Biochemist: The target is a DUF2594 domain-containing protein from Enterobacterales, possibly just one domain of it, and the binder is a nanobody.

Target sequence: MNHVEFPTEKKPESLAREVTCLKMMITCILQSMSQVDAGKAILNMERYLSSLENTADSEVFISTLKQIKAGYLQ

Starting nanobody: QVQLQESGGGLVQAGGSLRLSCATSTHISSIYAMAWFRQAPGKEREFVAVLLPRFGVTDYANSVKNRFTISRDNAKNTVYLQMNSLKPEDTAVYYCAAIVDFLATVVDERKYNWGQGTQVTVSS

Where do they meet?

Structural biologist: On the target's helices. The binder's CDR2 loop covers the area around target G39, I42 and L43, while CDR1 and CDR3 engage target E46 and K69. Numbering is sequential along each chain, without an antibody scheme. All structures and binding effects here are computed predictions, and none is a measurement.

Biochemist: Each step edits the working design, the best binder so far. The first is F102L/V106L. Binder F102 touches target L73 and V106 touches target L43, while their backbones hydrogen-bond to target K69 and E46, respectively. What happens?

Structural biologist: Predicted binding is essentially unchanged, so the starting nanobody remains the working design. Both backbone bonds survive. L102 gives up target L73, and L106 shifts from target L43 to E46. The preserved bonds may explain the tolerance.

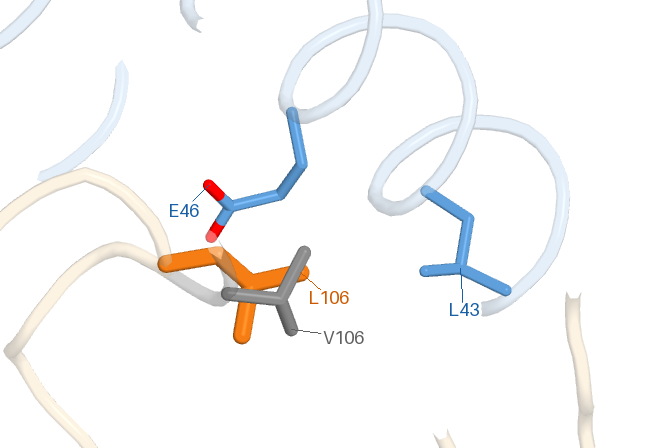
Binder edit V106L beside target L43 and E46, with the old side chain gray, the new one orange and target residues blue. Dashes in these pictures mark polar contacts in a single prediction; only those that persist from model to model count as bonds in the text.

Biochemist: What about F55I? That CDR2 phenylalanine lies against target G39, I42 and Y72.

Structural biologist: Predicted affinity falls sharply. Isoleucine touches target Q35 and G39 but misses I42 and Y72. Glycine leaves room on a helix surface, and a flat ring probably spans this patch better than a shorter, branched chain.

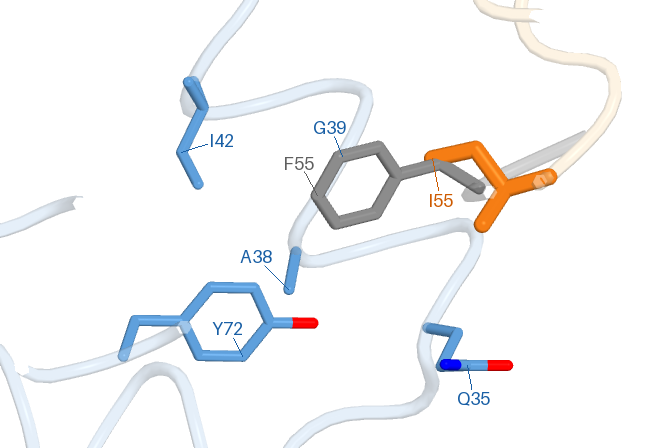
F55I with target Q35, A38, G39, I42 and Y72.

Biochemist: Next is L52I/V57A. Binder L52 only grazes target G39 and L43, while V57 rests on target V36, G39 and K40.

Structural biologist: This variant is predicted to bind more weakly. I52 settles against target L43, but A57 loses target V36. The smaller alanine may cover too little surface, though either edit could be responsible.

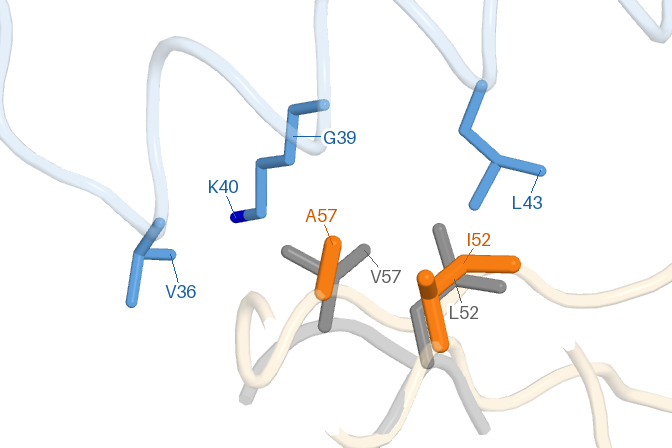
L52I/V57A near target V36, G39, K40 and L43.

Biochemist: And Y32V? This CDR1 tyrosine lies against target E46 and K69 and hydrogen-bonds to both.

Structural biologist: Predicted binding is greatly reduced. Valine makes no lasting contact, and binder residues 105 to 107 lose their hold on target L43 and L49. Tyrosine seems to supply both reach and a polar tip, and may also brace CDR3.

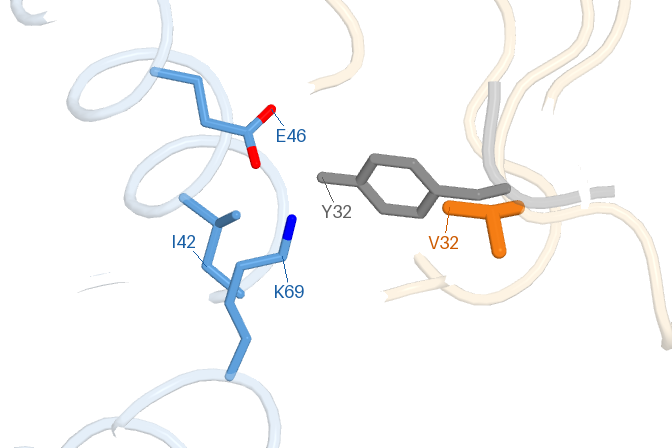
Y32V with target I42, E46 and K69.

Biochemist: Y32I/F55L changes that tyrosine, at target E46 and K69, together with the ring over target G39, I42 and Y72. How does it fare?

Structural biologist: It is expected to reduce affinity severely. The binder cannot be placed reliably, so its contacts are unknown. The loss is consistent with the single edits at these two aromatic positions.

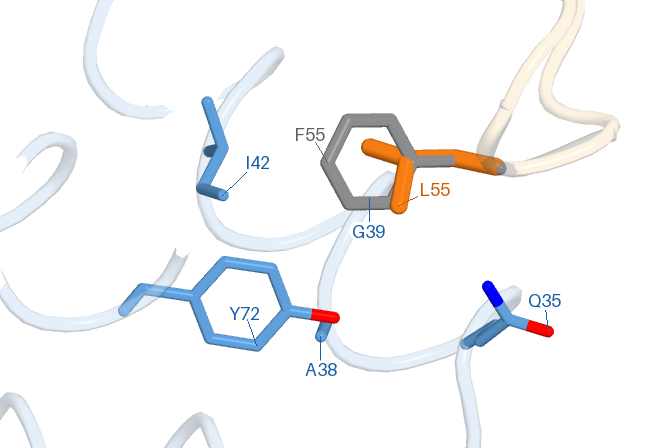
F55L, with the variant overlaid on the earlier design's pose, beside target Q35, A38, G39, I42 and Y72.

Biochemist: Now F55S/L103V. Binder F55 covers target G39, I42 and Y72, and L103 in CDR3 meets target K66, K69 and A70.

Structural biologist: The pair is predicted to bind much more weakly. Serine only skims the target, and valine retains just target A70. Both side chains shrink, so lost packing is a likely cause, although their shares cannot be separated.

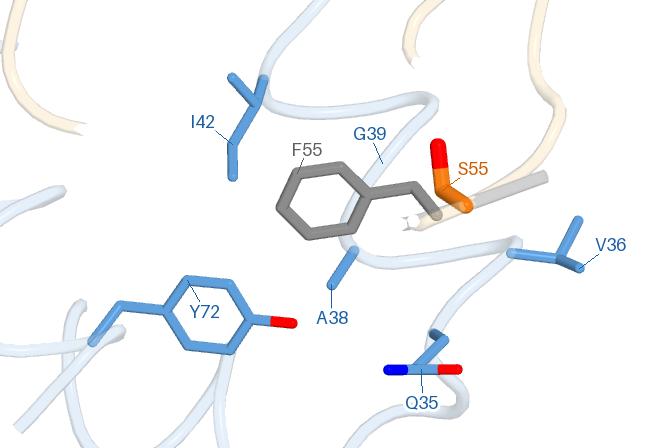
F55S among target Q35, V36, A38, G39, I42 and Y72.

Biochemist: What does L52V do alone, given that the leucine hardly reaches target G39 and L43?

Structural biologist: Predicted affinity falls. Valine actually gains contact with target L43, and other contacts appear, while binder T105 loses target L49. These changes do not clearly explain the result. Since the variant with isoleucine here also lost ground, branching next to the backbone may suit this position poorly.

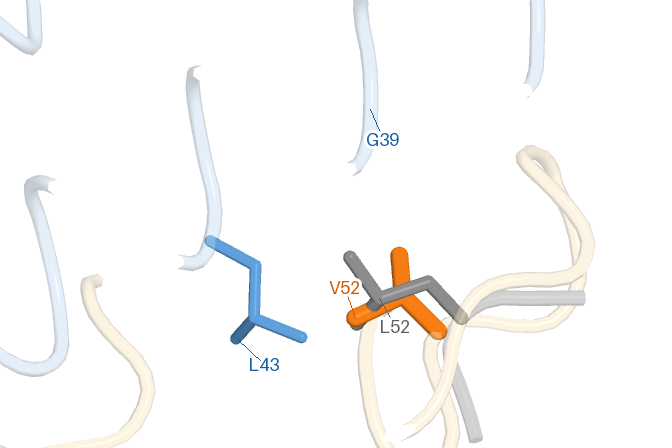
L52V beside target G39 and L43.

Biochemist: Then comes F102P/T105L. Binder F102 touches target L73 and bonds through its backbone to target K69; T105 sits against target E46 and L49.

Structural biologist: Predicted binding is reduced, and the working design is still the starting one. Proline keeps both contacts, while L105 trades target L49 for I62. Binder V107 also leaves target L49. A stiffer backbone or a bulkier residue could be shifting CDR3.

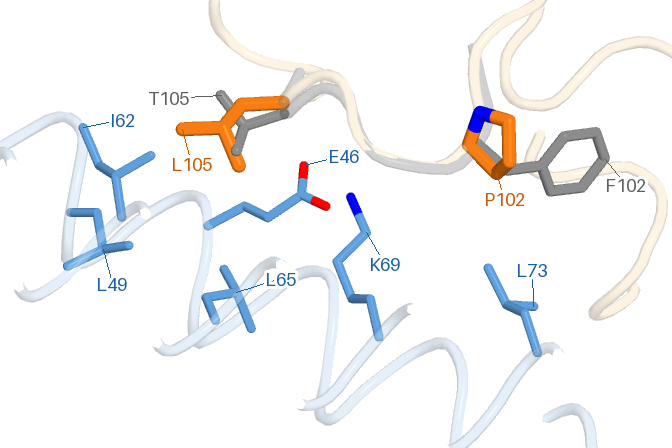
F102P/T105L with target E46, L49, I62, L65, K69 and L73.

Biochemist: How about R54K/L103F? Binder R54 just brushes target Q35 and L73, and L103 lies on target K66, K69 and A70.

Structural biologist: This variant is predicted to bind more tightly and becomes the working design. K54 forms a backbone hydrogen bond with target Q35, F103 keeps the leucine's partners, and binder F102 now also presses on target K69. The broader ring may better cover the alanine and the lysines' hydrocarbon stems, but this step cannot assign the gain to either edit.

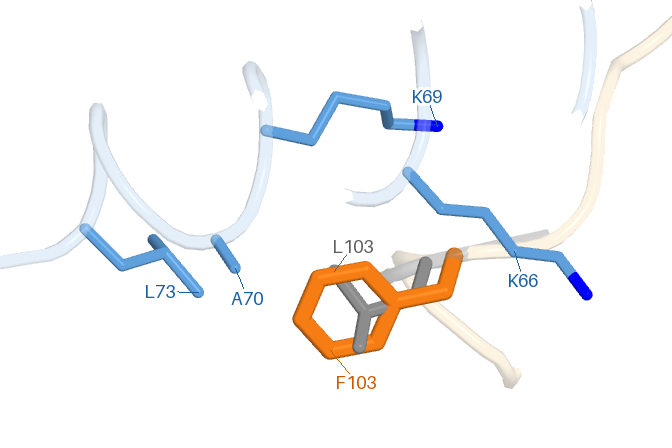
L103F against target K66, K69, A70 and L73.

Biochemist: Next is Y32R/V57E. The tyrosine bonds to target E46 and K69, and the valine contacts target V36, G39 and K40.

Structural biologist: Predicted affinity falls steeply, and no dependable arrangement of the complex emerges. Although each new charge has a potential partner nearby, placing charges in closely packed positions may cost more than pairing returns.

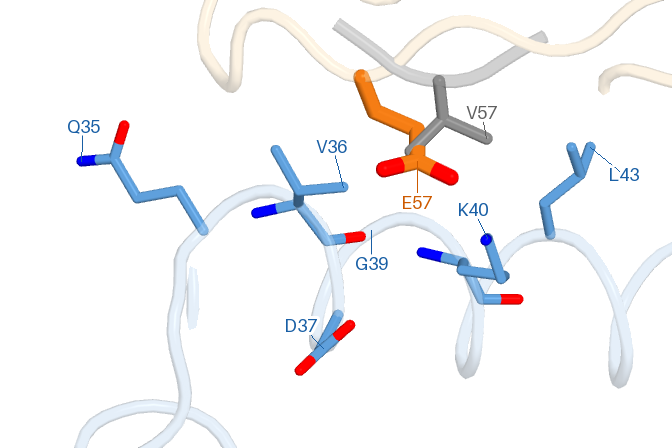
V57E near target Q35, V36, D37, G39, K40 and L43.

Biochemist: And K54N/F55L? Binder K54 has its backbone bond with target Q35, and in this working design F55 touches target Q35, G39, I42 and Y72.

Structural biologist: Predicted binding is strongly reduced. Asparagine preserves the backbone bond, whereas leucine loses target I42 and Y72. That points toward the missing ring, without clearing the asparagine.

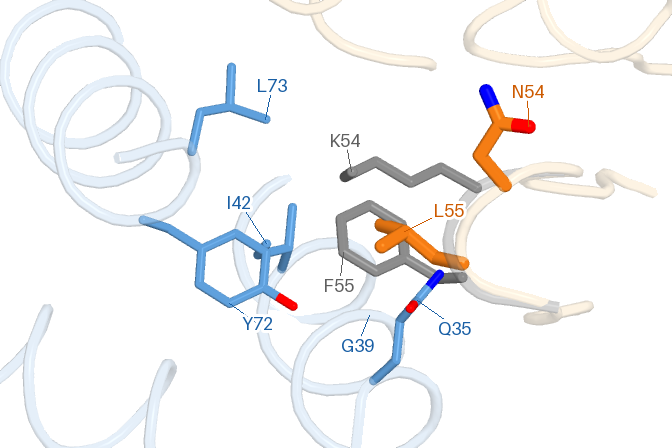
K54N/F55L with target Q35, G39, I42, Y72 and L73.

Biochemist: F55L/T105H edits the same ring on the same patch, plus the threonine against target E46 and L49. What follows?

Structural biologist: The variant is predicted to bind far more weakly. Its placement is too uncertain to read contacts from. Leucine at 55 again accompanies a large loss, so little can be concluded about histidine.

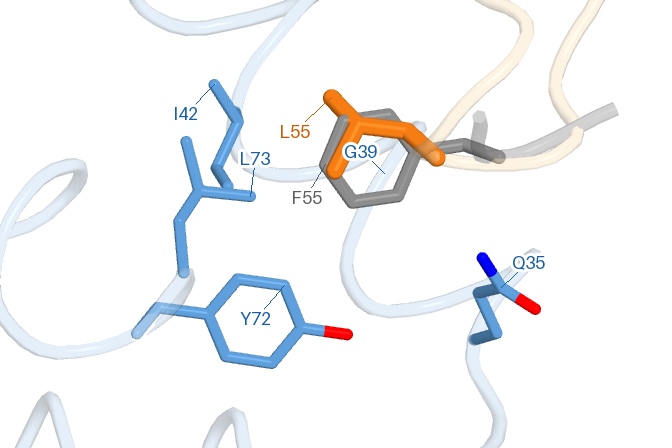
F55L beside target Q35, G39, I42, Y72 and L73.

Biochemist: What if F55Q alone replaces the ring over target Q35, G39, I42 and Y72?

Structural biologist: That edit is expected to reduce affinity. Of those partners, glutamine keeps only G39, while binder F102 picks up target Y72. A flexible polar chain probably replaces the ring's nonpolar surface poorly.

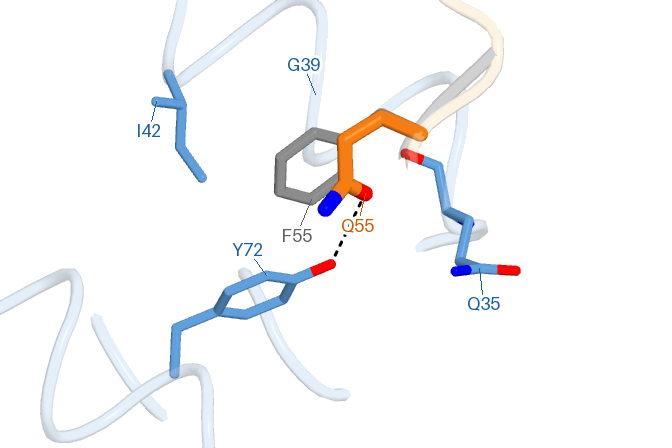
F55Q with target Q35, G39, I42 and Y72.

Biochemist: Now Y32S/V107I. Binder Y32 links target E46 and K69, and V107 touches target L49.

Structural biologist: Predicted affinity falls a long way. I107 keeps target L49 and adds S50, but serine has no stable contact, and binder A104 loses its backbone bond to target K69. As with valine, a short residue at 32 seems unable to reach the target or support CDR3.

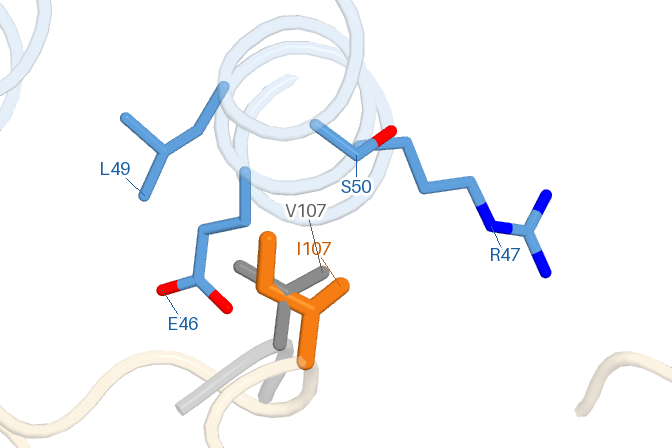
V107I beside target E46, R47, L49 and S50.

Biochemist: What about F55Y/F103T? Binder F55 covers target Q35, G39, I42 and Y72, and F103 covers target K66, K69 and A70.

Structural biologist: Predicted binding is much reduced. Tyrosine keeps all the partners at 55, but threonine merely grazes target K66, and neighbouring binder F102 loses target K69 and L73. The damage appears to centre on 103, though a cost from tyrosine's hydroxyl cannot be excluded.

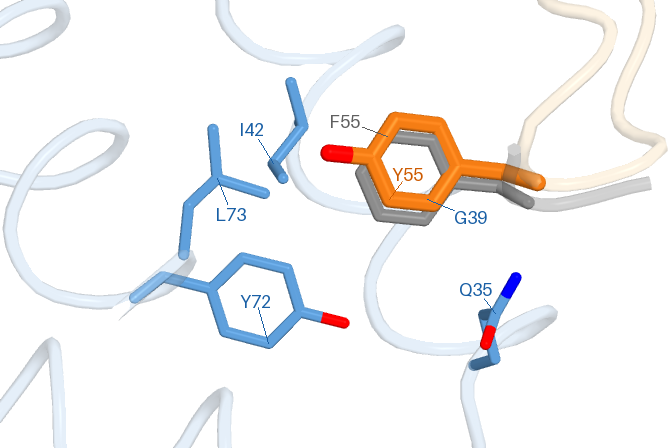
F55Y with target Q35, G39, I42, Y72 and L73.

Biochemist: Next, F55I/F102H. Binder F55 has those same partners, and F102 rests on target K69 and L73, with a backbone bond to that lysine.

Structural biologist: Together they are expected to reduce affinity greatly. There is no trustworthy model of the contacts. F55I was already very costly alone in the starting design, so it could account for this whatever histidine does.

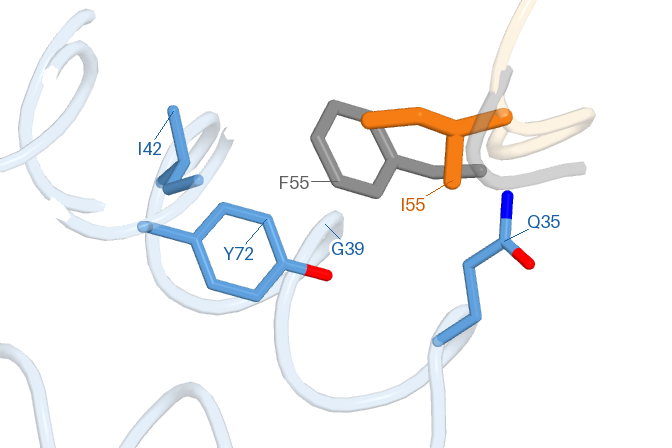
F55I near target Q35, G39, I42 and Y72.

Biochemist: And D59Q/F103D? Binder D59 touches target L43 and forms a salt bridge with target R47; F103 lies across target K66, K69 and A70.

Structural biologist: Predicted affinity falls heavily. Q59 keeps its neighbours but exchanges the salt bridge for a hydrogen bond. D103 gains a salt bridge with target K66 while losing K69 and A70. The new charge pair apparently cannot repay the lost ring, the lost bridge, or both.

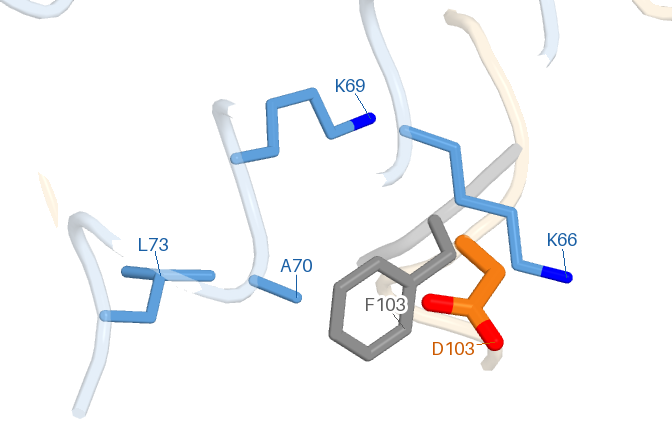
F103D with target K66, K69, A70 and L73.

Biochemist: K54R/F55Q changes the lysine with the backbone bond to target Q35 and the ring on target Q35, G39, I42 and Y72. What is the result?

Structural biologist: It is predicted to bind much more weakly. Arginine loses the bond, and glutamine rests only on target G39. The drop exceeds that for F55Q alone, suggesting that lysine suits position 54 better than arginine, at least beside glutamine.

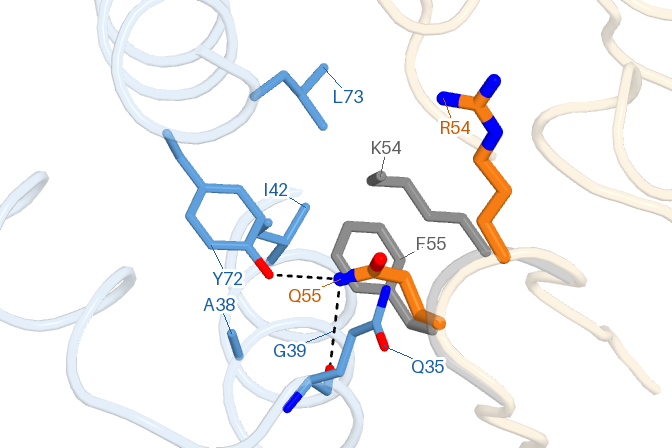
K54R/F55Q among target Q35, A38, G39, I42, Y72 and L73.

Biochemist: What does A104D do? That CDR3 alanine bonds through its backbone to target K69.

Structural biologist: Predicted affinity rises, and the edit joins the working design. The backbone bond persists. Binder F102 gains packing with target I42, F103 with target L73, and D59 with target R47, while binder Y32 loses target K69 and binder V50 loses target L43. Aspartate forms no salt bridge, so the contacts give no direct explanation. It may adjust the loop or feel the target's lysines from a distance.

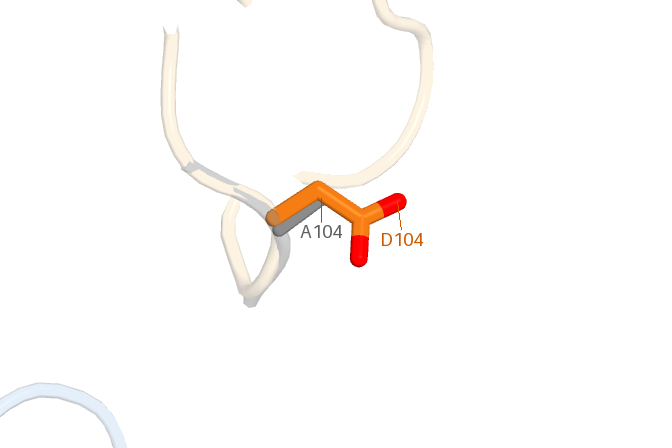
A104D, with no target residue near enough to be drawn.

Biochemist: Which design comes out best overall?

Structural biologist: The one carrying R54K/L103F/A104D. It is predicted to bind more tightly than the start, with a confidently modelled interface.

Final sequence: QVQLQESGGGLVQAGGSLRLSCATSTHISSIYAMAWFRQAPGKEREFVAVLLPKFGVTDYANSVKNRFTISRDNAKNTVYLQMNSLKPEDTAVYYCAAIVDFFDTVVDERKYNWGQGTQVTVSS

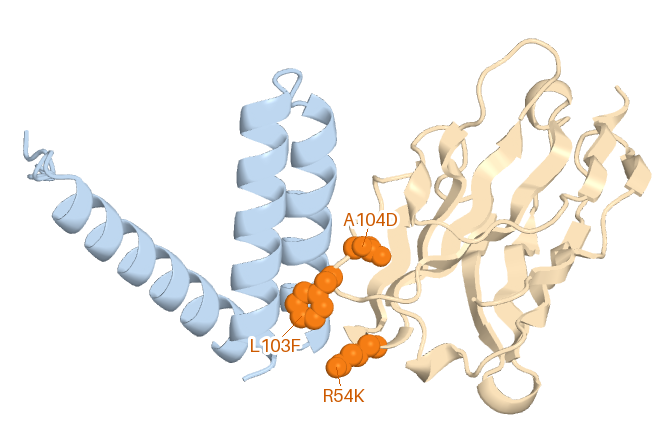
The whole final complex, with the target pale blue, the binder pale orange and side chains that differ from the start as orange spheres.

Biochemist: So what does this target want from a binder?

Structural biologist: The predictions favor aromatic side chains against its helices. The clearest cases are binder Y32, hydrogen-bonded to target E46, and binder F55, spanning target G39, I42 and Y72. They also favor a large hydrophobic residue at binder 103, over target K66, K69 and A70, although that position only ever changes alongside another.

Around these, the favored binder has K54 and D104, retains L52 and V57, and pairs D59 with target R47. Its CDR3 backbone bonds to target E46 and K69, and positions 102 and 106 appear to tolerate leucine together. The predictions argue against nonaromatic residues at 32 or 55, small or polar ones at 103, and branching next to the backbone at 52. They give no support to trading a well-packed side chain for a charge simply because an opposite charge lies nearby.